# Shaping a minibinder for the dynein 8 kDa light chain

The target is the dynein 8 kDa light chain of the flagellar outer arm of Chlamydomonas reinhardtii.

Target sequence: MASGSSKAVIKNADMSEEMQADAVDCATQALEKYNIEKDIAAYIKKEFDRKHNPTWHCIVGRNFGSYVTHETKHFIYFYLGQVAILLFKSG

Starting binder sequence: EIYPFEDFYIYVDDNEAKVILYDGEVLYEVKDPEQVVIAKGKYAVTLMVRNKNGVEYTFKIPLPQ

Modelled complex:
């Protein structure tokens, strides 16, 4: 995916507007730095643990199935370009 | 695969994703799922499906409190 041209589309969020913006920004930075989906997910998870307290979980992919449980106000599912990003806090 | 909850379960295979009450009634069904995300929050389970034609569905199923 090309840098700087990715379009963010939020599909579902239980999360403050400010934190949603952080998630998109963080994912944008991750996509600029890494090409492998698990490395992208690891970057986002680590940044959110640092900024917003642990414990966050992140899945990045084009085609995945997932079942997750999340804390209230700590869930976002969005696309950045053609890549789906699932980010949530559980604990 | 079967994902059980207190009042319903979600069934997913290559051909369909369904929300089914334990009496057998099907509340929601999507054919040919490609991407399936099941998110359990405190108040509801959200089922998000994109089918193989790129059509997207979101269902929110309340949880008993």
């Amino acid at each position: 995916m090309a840098s700087g041209s990715s379009k963010a589309v939020i599909k579902n969020a239980d999360m403050s507007e400010e934190m949603q913006a952080d998630a998109v920004d963080c994912a944008t930075q991750a996509l600029e730095k890494y090409n492998i989906e698990k490395d992208i997910a690891a970057y986002i998870k680590k940044e959110f643990d640092r900024k917003h307290n642990p414990t966050w979980h992140c899945i990045v992919g084009r085609n995945f199935g997932s079942y997750v449980t999340h804390e209230t106000k700590h869930f976002i599912y969005f696309y950045l370009g053609q890549v789906a990003i699932l980010l949530f806090k559980s604990g | 695969e079967i994902y059980p909850f207190e009042d319903f379960y979600i069934y997913v295979d290559d051909n369909e994703a369904k929300v089914i009450l334990y009496d057998g009634e099907v509340l929601y069904e999507v054919k040919d799922p490609e991407q399936v995300v099941i998110a359990k929050g405190k108040y509801a389970v959200t089922l998000m499906v994109r089918n193989k034609n790129g059509v997207e569905y979101t269902f929110k199923i309340p949880l008993p409190q």

All structures and changes in binding described here are computed predictions, not measurements.

## The binder strand that pairs with the target

Is the binder with A39H predicted to be weaker or stronger than its parent, the starting design?

Prediction: Much weaker. In the binder's fifth strand, A39 rests against target F75. With histidine there, the binder cannot be placed reliably on the target. The likely reason is that a space suited to a methyl group cannot hold a ring.

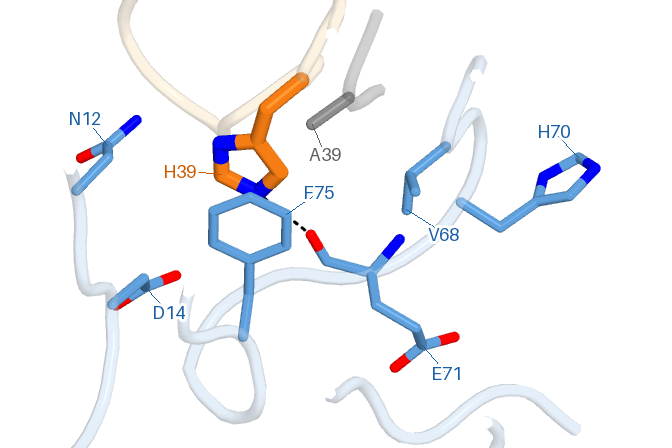
A39H is shown with the old side chain in gray, the new one in orange, and target residues including V68, H70 and F75 in blue. Each close-up shows one of several predicted models, with close polar atoms joined by dashes; the text goes by what most predictions agree on, which may be fewer bonds.

Is the V36R design expected to bind worse than the parent?

Prediction: No, better. Both residues form backbone hydrogen bonds with target F64 and S66, but arginine also lies against target G65, and binder Q35 gains contact with target N63. The longer side chain may cover surface that valine cannot reach. This design becomes the parent.

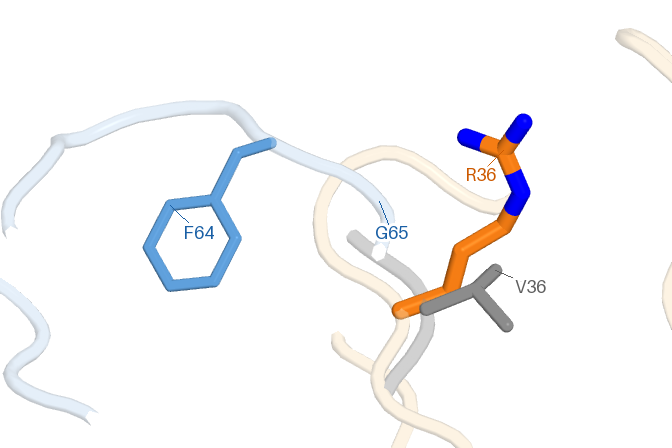
V36R is shown beside target F64 and G65.

Does K40R make the binder less effective in modelled binding?

Prediction: No, about equally effective. Arginine keeps the backbone hydrogen bonds to target V68 and H70 and adds contact with target T69. This end of the strand seems to work mainly through its backbone, which either basic residue supplies. The parent keeps K40.

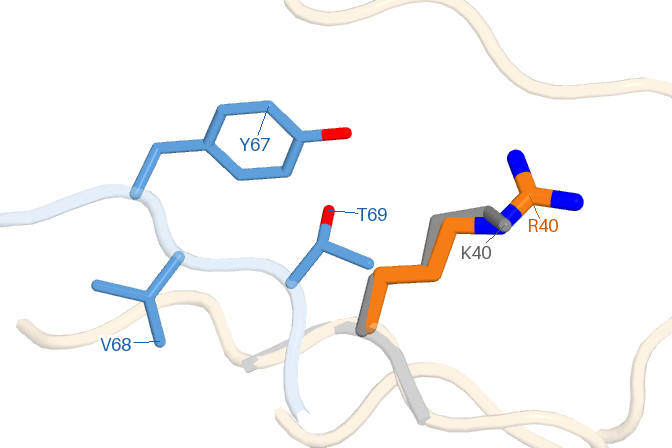
K40R appears with target Y67, V68 and T69.

## The paired strand and its neighbors

How should Q35G+R50K+E56D rank against the parent in predicted binding?

Prediction: Far below it. In the parent, Q35 hydrogen-bonds to the backbone of target N63 and F64, R50 bonds to target Y79 and the R62 backbone, and E56 forms a salt bridge with target K11. The new design has no dependable bound arrangement. Glycine may loosen the strand, but the substitutions' effects cannot be separated here.

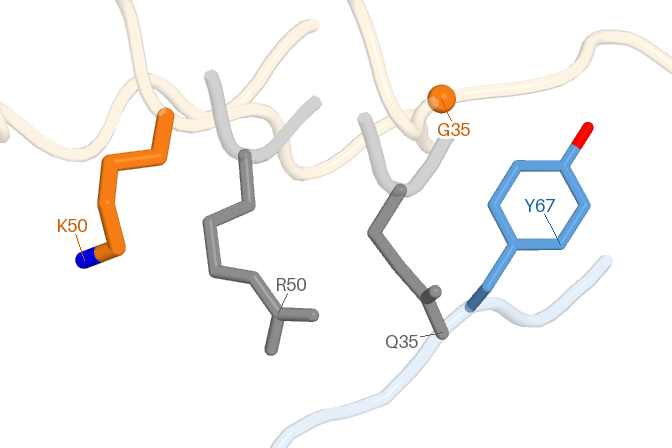
Q35G and R50K are shown with target Y67, the parent overlaid on the new pose.

Is binding expected to be weaker or stronger with Q35M+V37M+G41Y?

Prediction: Much weaker. The binder gives up the hydrogen-bonding amide of Q35, lengthens V37 where it meets target Y77 and L86, and puts a ring on loop residue G41, which only grazes target H70. No convincing complex emerges. Crowding is plausible, though no single substitution can be blamed.

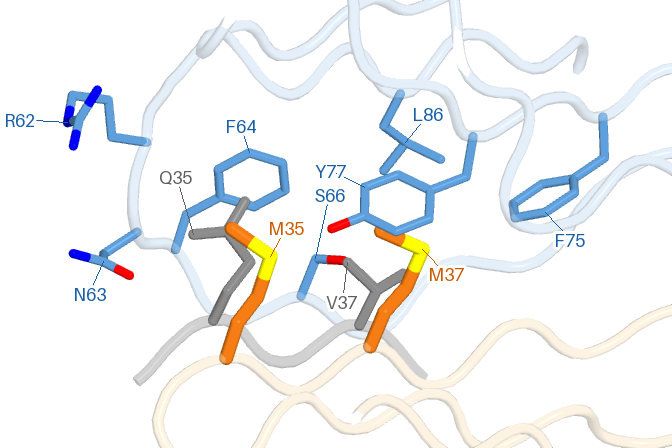
Q35M and V37M appear among target residues including N63, F64, Y77 and L86.

Is the I38V design predicted to bind worse than the parent?

Prediction: Yes, worse. Valine preserves the backbone bonds to target S66 and V68 and still touches target Y67, while binder R50 loses its hydrogen bond to target Y79. Being one carbon smaller, valine probably covers the Y67 ring less fully.

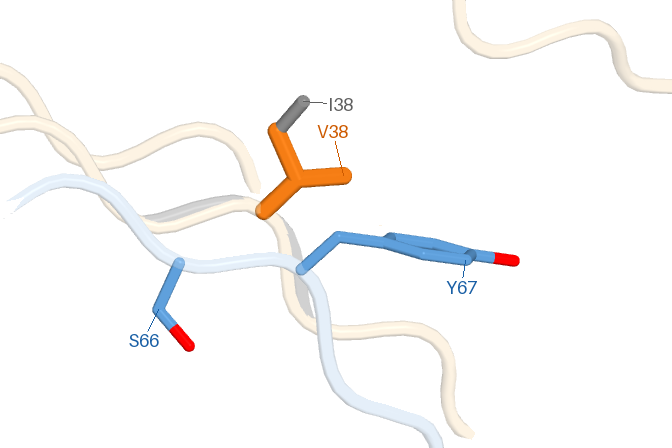
I38V is shown next to target S66 and Y67.

Does E34D+Q35I+M48I make modelled binding less effective?

Prediction: No, slightly more effective. D34 only brushes target N63, where E34 sat closely, and I35 gives up glutamine's hydrogen bonds to the target backbone. In the sixth strand, I48 keeps methionine's contact with target Y77 but not those with N12 and F75. Binder R36 gains hydrogen bonds to target N63 and the R62 backbone, while losing its backbone bond to F64. These mixed changes do not clearly explain the small gain. All three substitutions pass into the new parent.

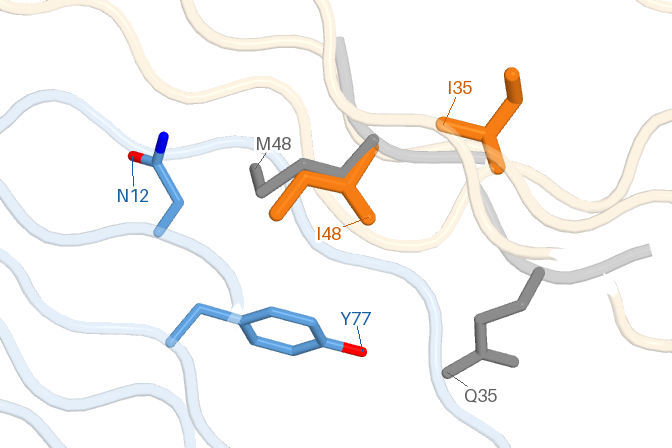
Q35I and M48I appear with target N12 and Y77, the previous parent overlaid on the new pose.

## Around target F75, Y77 and Y79

Where should V37T rank against the parent in predicted binding?

Prediction: Below it. In this parent, V37 nestles against target F75 and Y77. Threonine instead hydrogen-bonds to target S66, and binder R36 loses its bonds to target R62 and N63. The two side chains are similar in shape, which suggests that this aromatic patch prefers a methyl group to a hydroxyl.

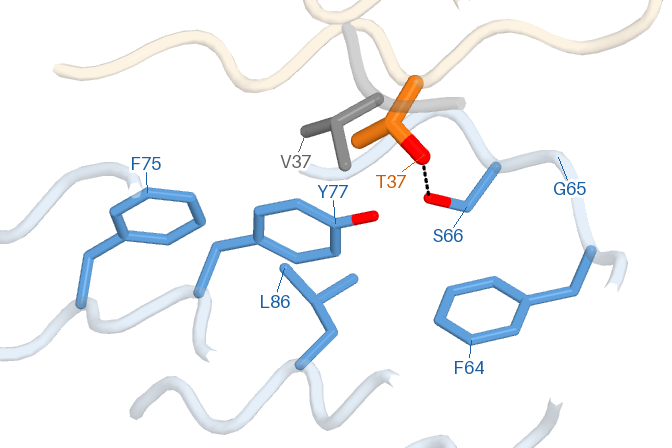
V37T is shown among target residues including S66, F75, Y77 and L86.

Should the binder with T46H come out weaker or stronger?

Prediction: Weaker. T46, in the sixth strand, scarcely reaches target N12, whereas histidine hydrogen-bonds to it and also meets target F75. However, binder E56 stops resting against target K11, and binder T58 against target N12. The ring may win its contacts at its neighbors' expense.

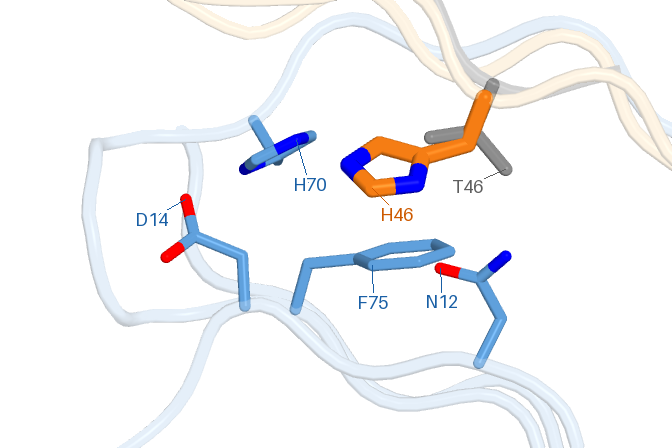
T46H appears with target N12, D14, H70 and F75.

Is the E56D design expected to bind worse than the parent?

Prediction: Yes, worse. From the seventh strand, E56 hydrogen-bonds to target Y77 and Y79. Aspartate forms a salt bridge with target K11 but bonds to neither tyrosine, and binder R50 also loses its bond to Y79. In this parent, the charge pair apparently cannot make up for those losses.

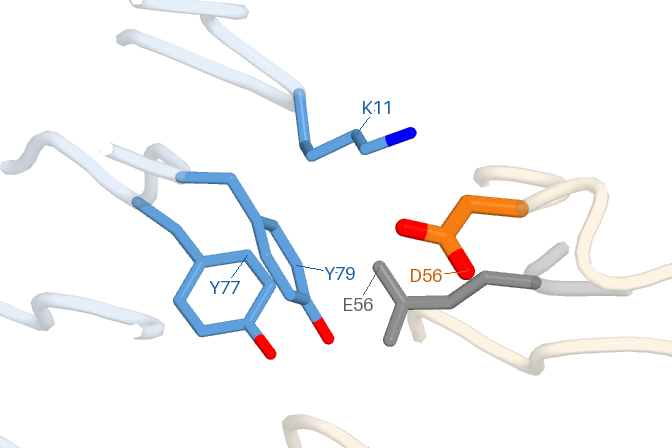
E56D is shown with target K11, Y77 and Y79.

Does R50K render the binder less effective in computed binding?

Prediction: No, more effective. Lysine keeps this sixth-strand position's hydrogen bond to target Y79. Nearby, binder D34 gains a backbone bond with target F64 and binder I35 settles against target R62 and F64, although binder R36 lets go of R62 and N63. The slimmer cation may allow the start of the paired strand to seat more closely. R50K joins the parent.

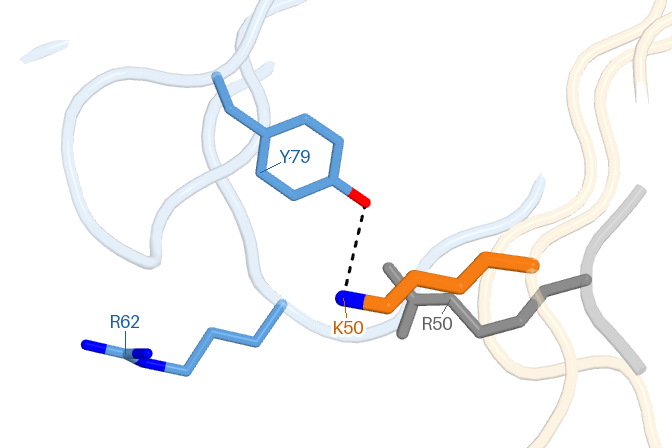
R50K appears alongside target R62 and Y79.

## Along target F64 to T72

How should D34H+R36T+K42T rank against the parent in predicted binding?

Prediction: Far below it. In the parent, D34 and R36 both pair with the target's backbone, R36 covers target G65, and loop residue K42 lightly touches target T72. The new design finds no trustworthy placement. Losing the arginine that helped earlier may contribute, but three charged residues change together, so the cause stays open.

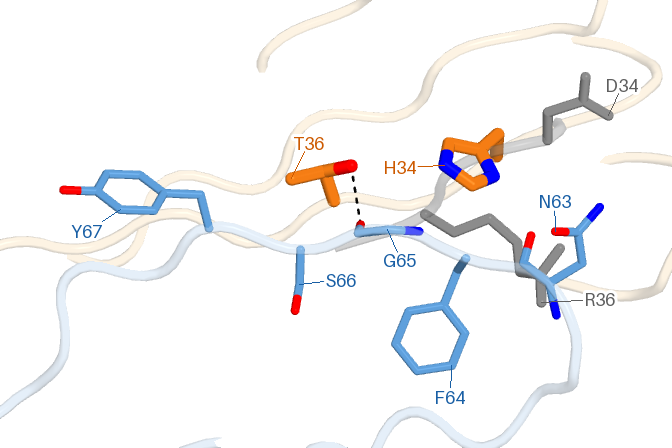
D34H and R36T are shown with target N63 through Y67, the parent overlaid on the new pose.

Is modelled binding weaker or stronger with V37Q?

Prediction: Much weaker. Binder V37 now sits against target F64 and L86, and with glutamine the bound position becomes uncertain. Taken with V37T, this suggests that polar groups suit this hydrophobic patch poorly, and glutamine's extra length may add crowding.

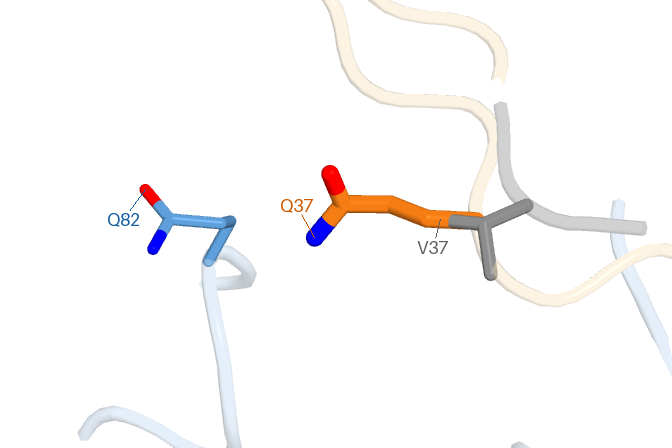
V37Q appears with target Q82, the parent overlaid on the new pose.

Is the A39I design predicted to bind worse than the parent?

Prediction: Yes, far worse. Isoleucine still contacts target F75, but binder K40 loses its backbone bond with target H70, and binder F5 and V37 come away from target Y67 and F64, respectively. As with histidine, size is the probable problem: even a hydrophobic side chain can push paired strands apart.

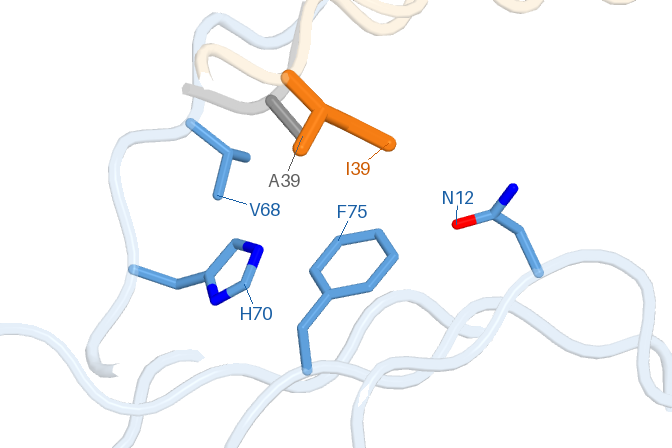
A39I is shown with target N12, V68, H70 and F75.

Does I38V make the current parent less effective in modelled binding?

Prediction: Yes, much less effective. Valine again keeps the backbone bonds to target S66 and V68 and the contact with Y67. This time, binder D34 and V37 lose their hold on target F64. A setback in two different parents suggests that isoleucine's extra carbon helps seat the strand.

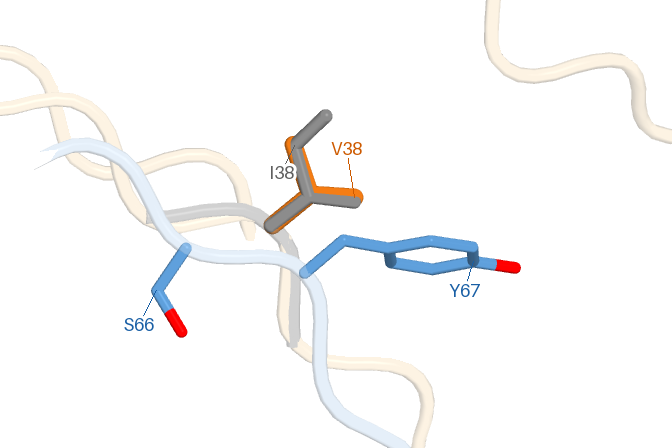
I38V appears beside target S66 and Y67.

Where should I38M rank against the parent in expected binding?

Prediction: Far below it. Methionine also retains the backbone pairing and touches target Y67. Binder R36 gains hydrogen bonds, but binder F5 leaves target Y67, and binder D34 and I35 lose contacts with target F64 and R62, respectively. Since both a shorter and a longer, unbranched side chain do poorly, isoleucine's particular shape seems to matter.

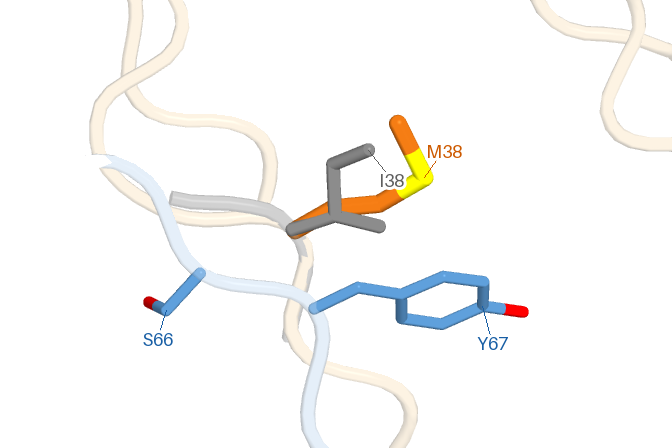
I38M is shown against target S66 and Y67.

## The flank facing target K11, N12 and Y77

Is the binder with I48M predicted to be weaker or stronger?

Prediction: Much weaker. Binder I48 lies against target N12 and Y77, and restoring methionine leaves no reliable model of the complex. Yet the starting design accommodates M48 against those same residues. The preference for isoleucine therefore seems to depend on the surrounding substitutions, and the contacts do not show why.

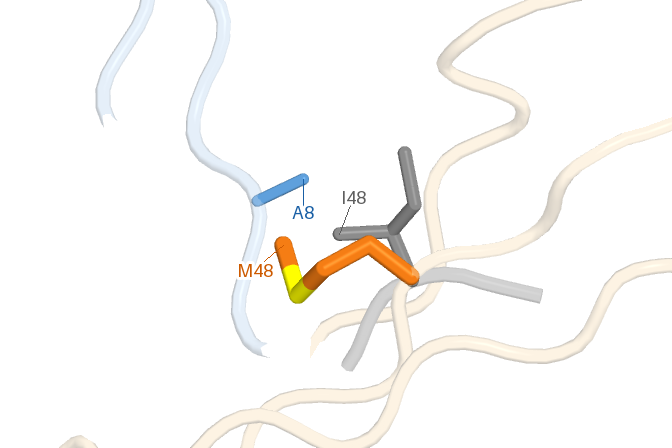
I48M appears with target A8, the parent overlaid on the new pose.

Is the E56L design expected to bind worse than the parent?

Prediction: Yes, far worse. Here binder E56 forms a salt bridge with target K11 and hydrogen bonds with target Y77 and Y79. Leucine touches K11 but can make none of those bonds. Binder D34 and R36 also lose their backbone pairing with target F64. This polar site appears to need a partner such as a carboxylate.

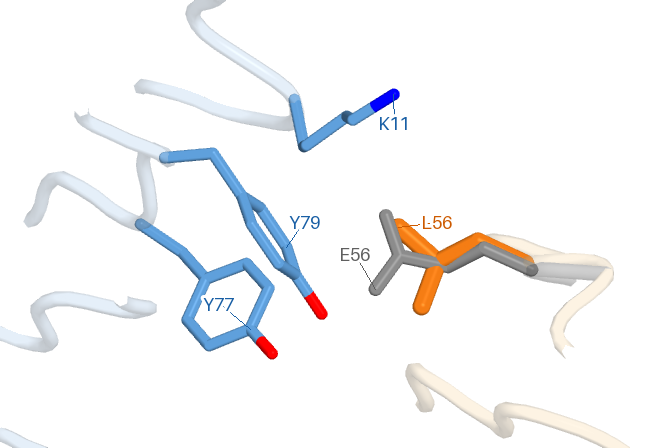
E56L is shown with target K11, Y77 and Y79.

Does E56D make modelled binding less effective now that the parent carries K50?

Prediction: No, about equally effective. Aspartate loses target Y77 but keeps the salt bridge with target K11 and the hydrogen bond to target Y79. Binder I35, I48 and K50 gain contacts with target Y77, F75 and Y79, respectively. Keeping Y79 engaged may be why the shorter acid is tolerated here but not beside R50. The parent retains E56.

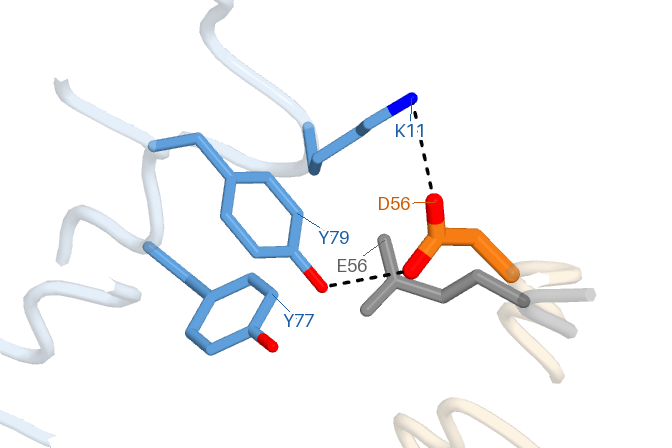
E56D appears alongside target K11, Y77 and Y79.

## The whole interface

The best design carries E34D+Q35I+V36R+M48I+R50K. It is predicted to bind far better than the starting design, and its interface is modelled with moderate confidence.

Final binder sequence: EIYPFEDFYIYVDDNEAKVILYDGEVLYEVKDPDIRVIAKGKYAVTLIVKNKNGVEYTFKIPLPQ

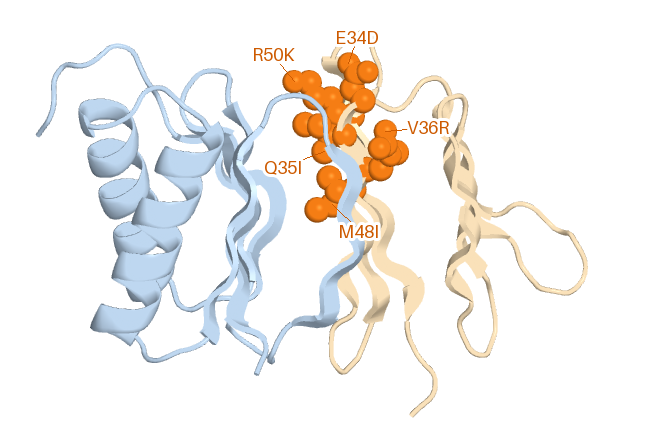
The final complex shows the target in pale blue and the binder in pale orange, with side chains that differ from the start as orange spheres.

The predictions favor a binder strand that pairs with target F64, S66, V68 and H70 through the backbone of binder positions 34, 36, 38 and 40. Along it, they favor arginine at 36 over target G65, nonpolar valine at 37, and a small alanine at 39 against target F75. Isoleucine is preferred at 38, where it joins binder Y3 and F5 around target Y67. Lysine and arginine serve about equally at 40.

On the neighboring strands, the predictions favor isoleucine at 48 in the final setting, lysine at 50 bonding to target Y79, and an acid at 56 facing target K11, with glutamate the more dependable choice. Binder D34 and I35 both contact target F64, but their individual value is untested.

The substitutions to avoid, by these predictions, are polar residues at binder position 37, valine or methionine at 38, bulk at 39, histidine at 46, a return to methionine at 48, and a hydrophobic replacement for the acid at 56.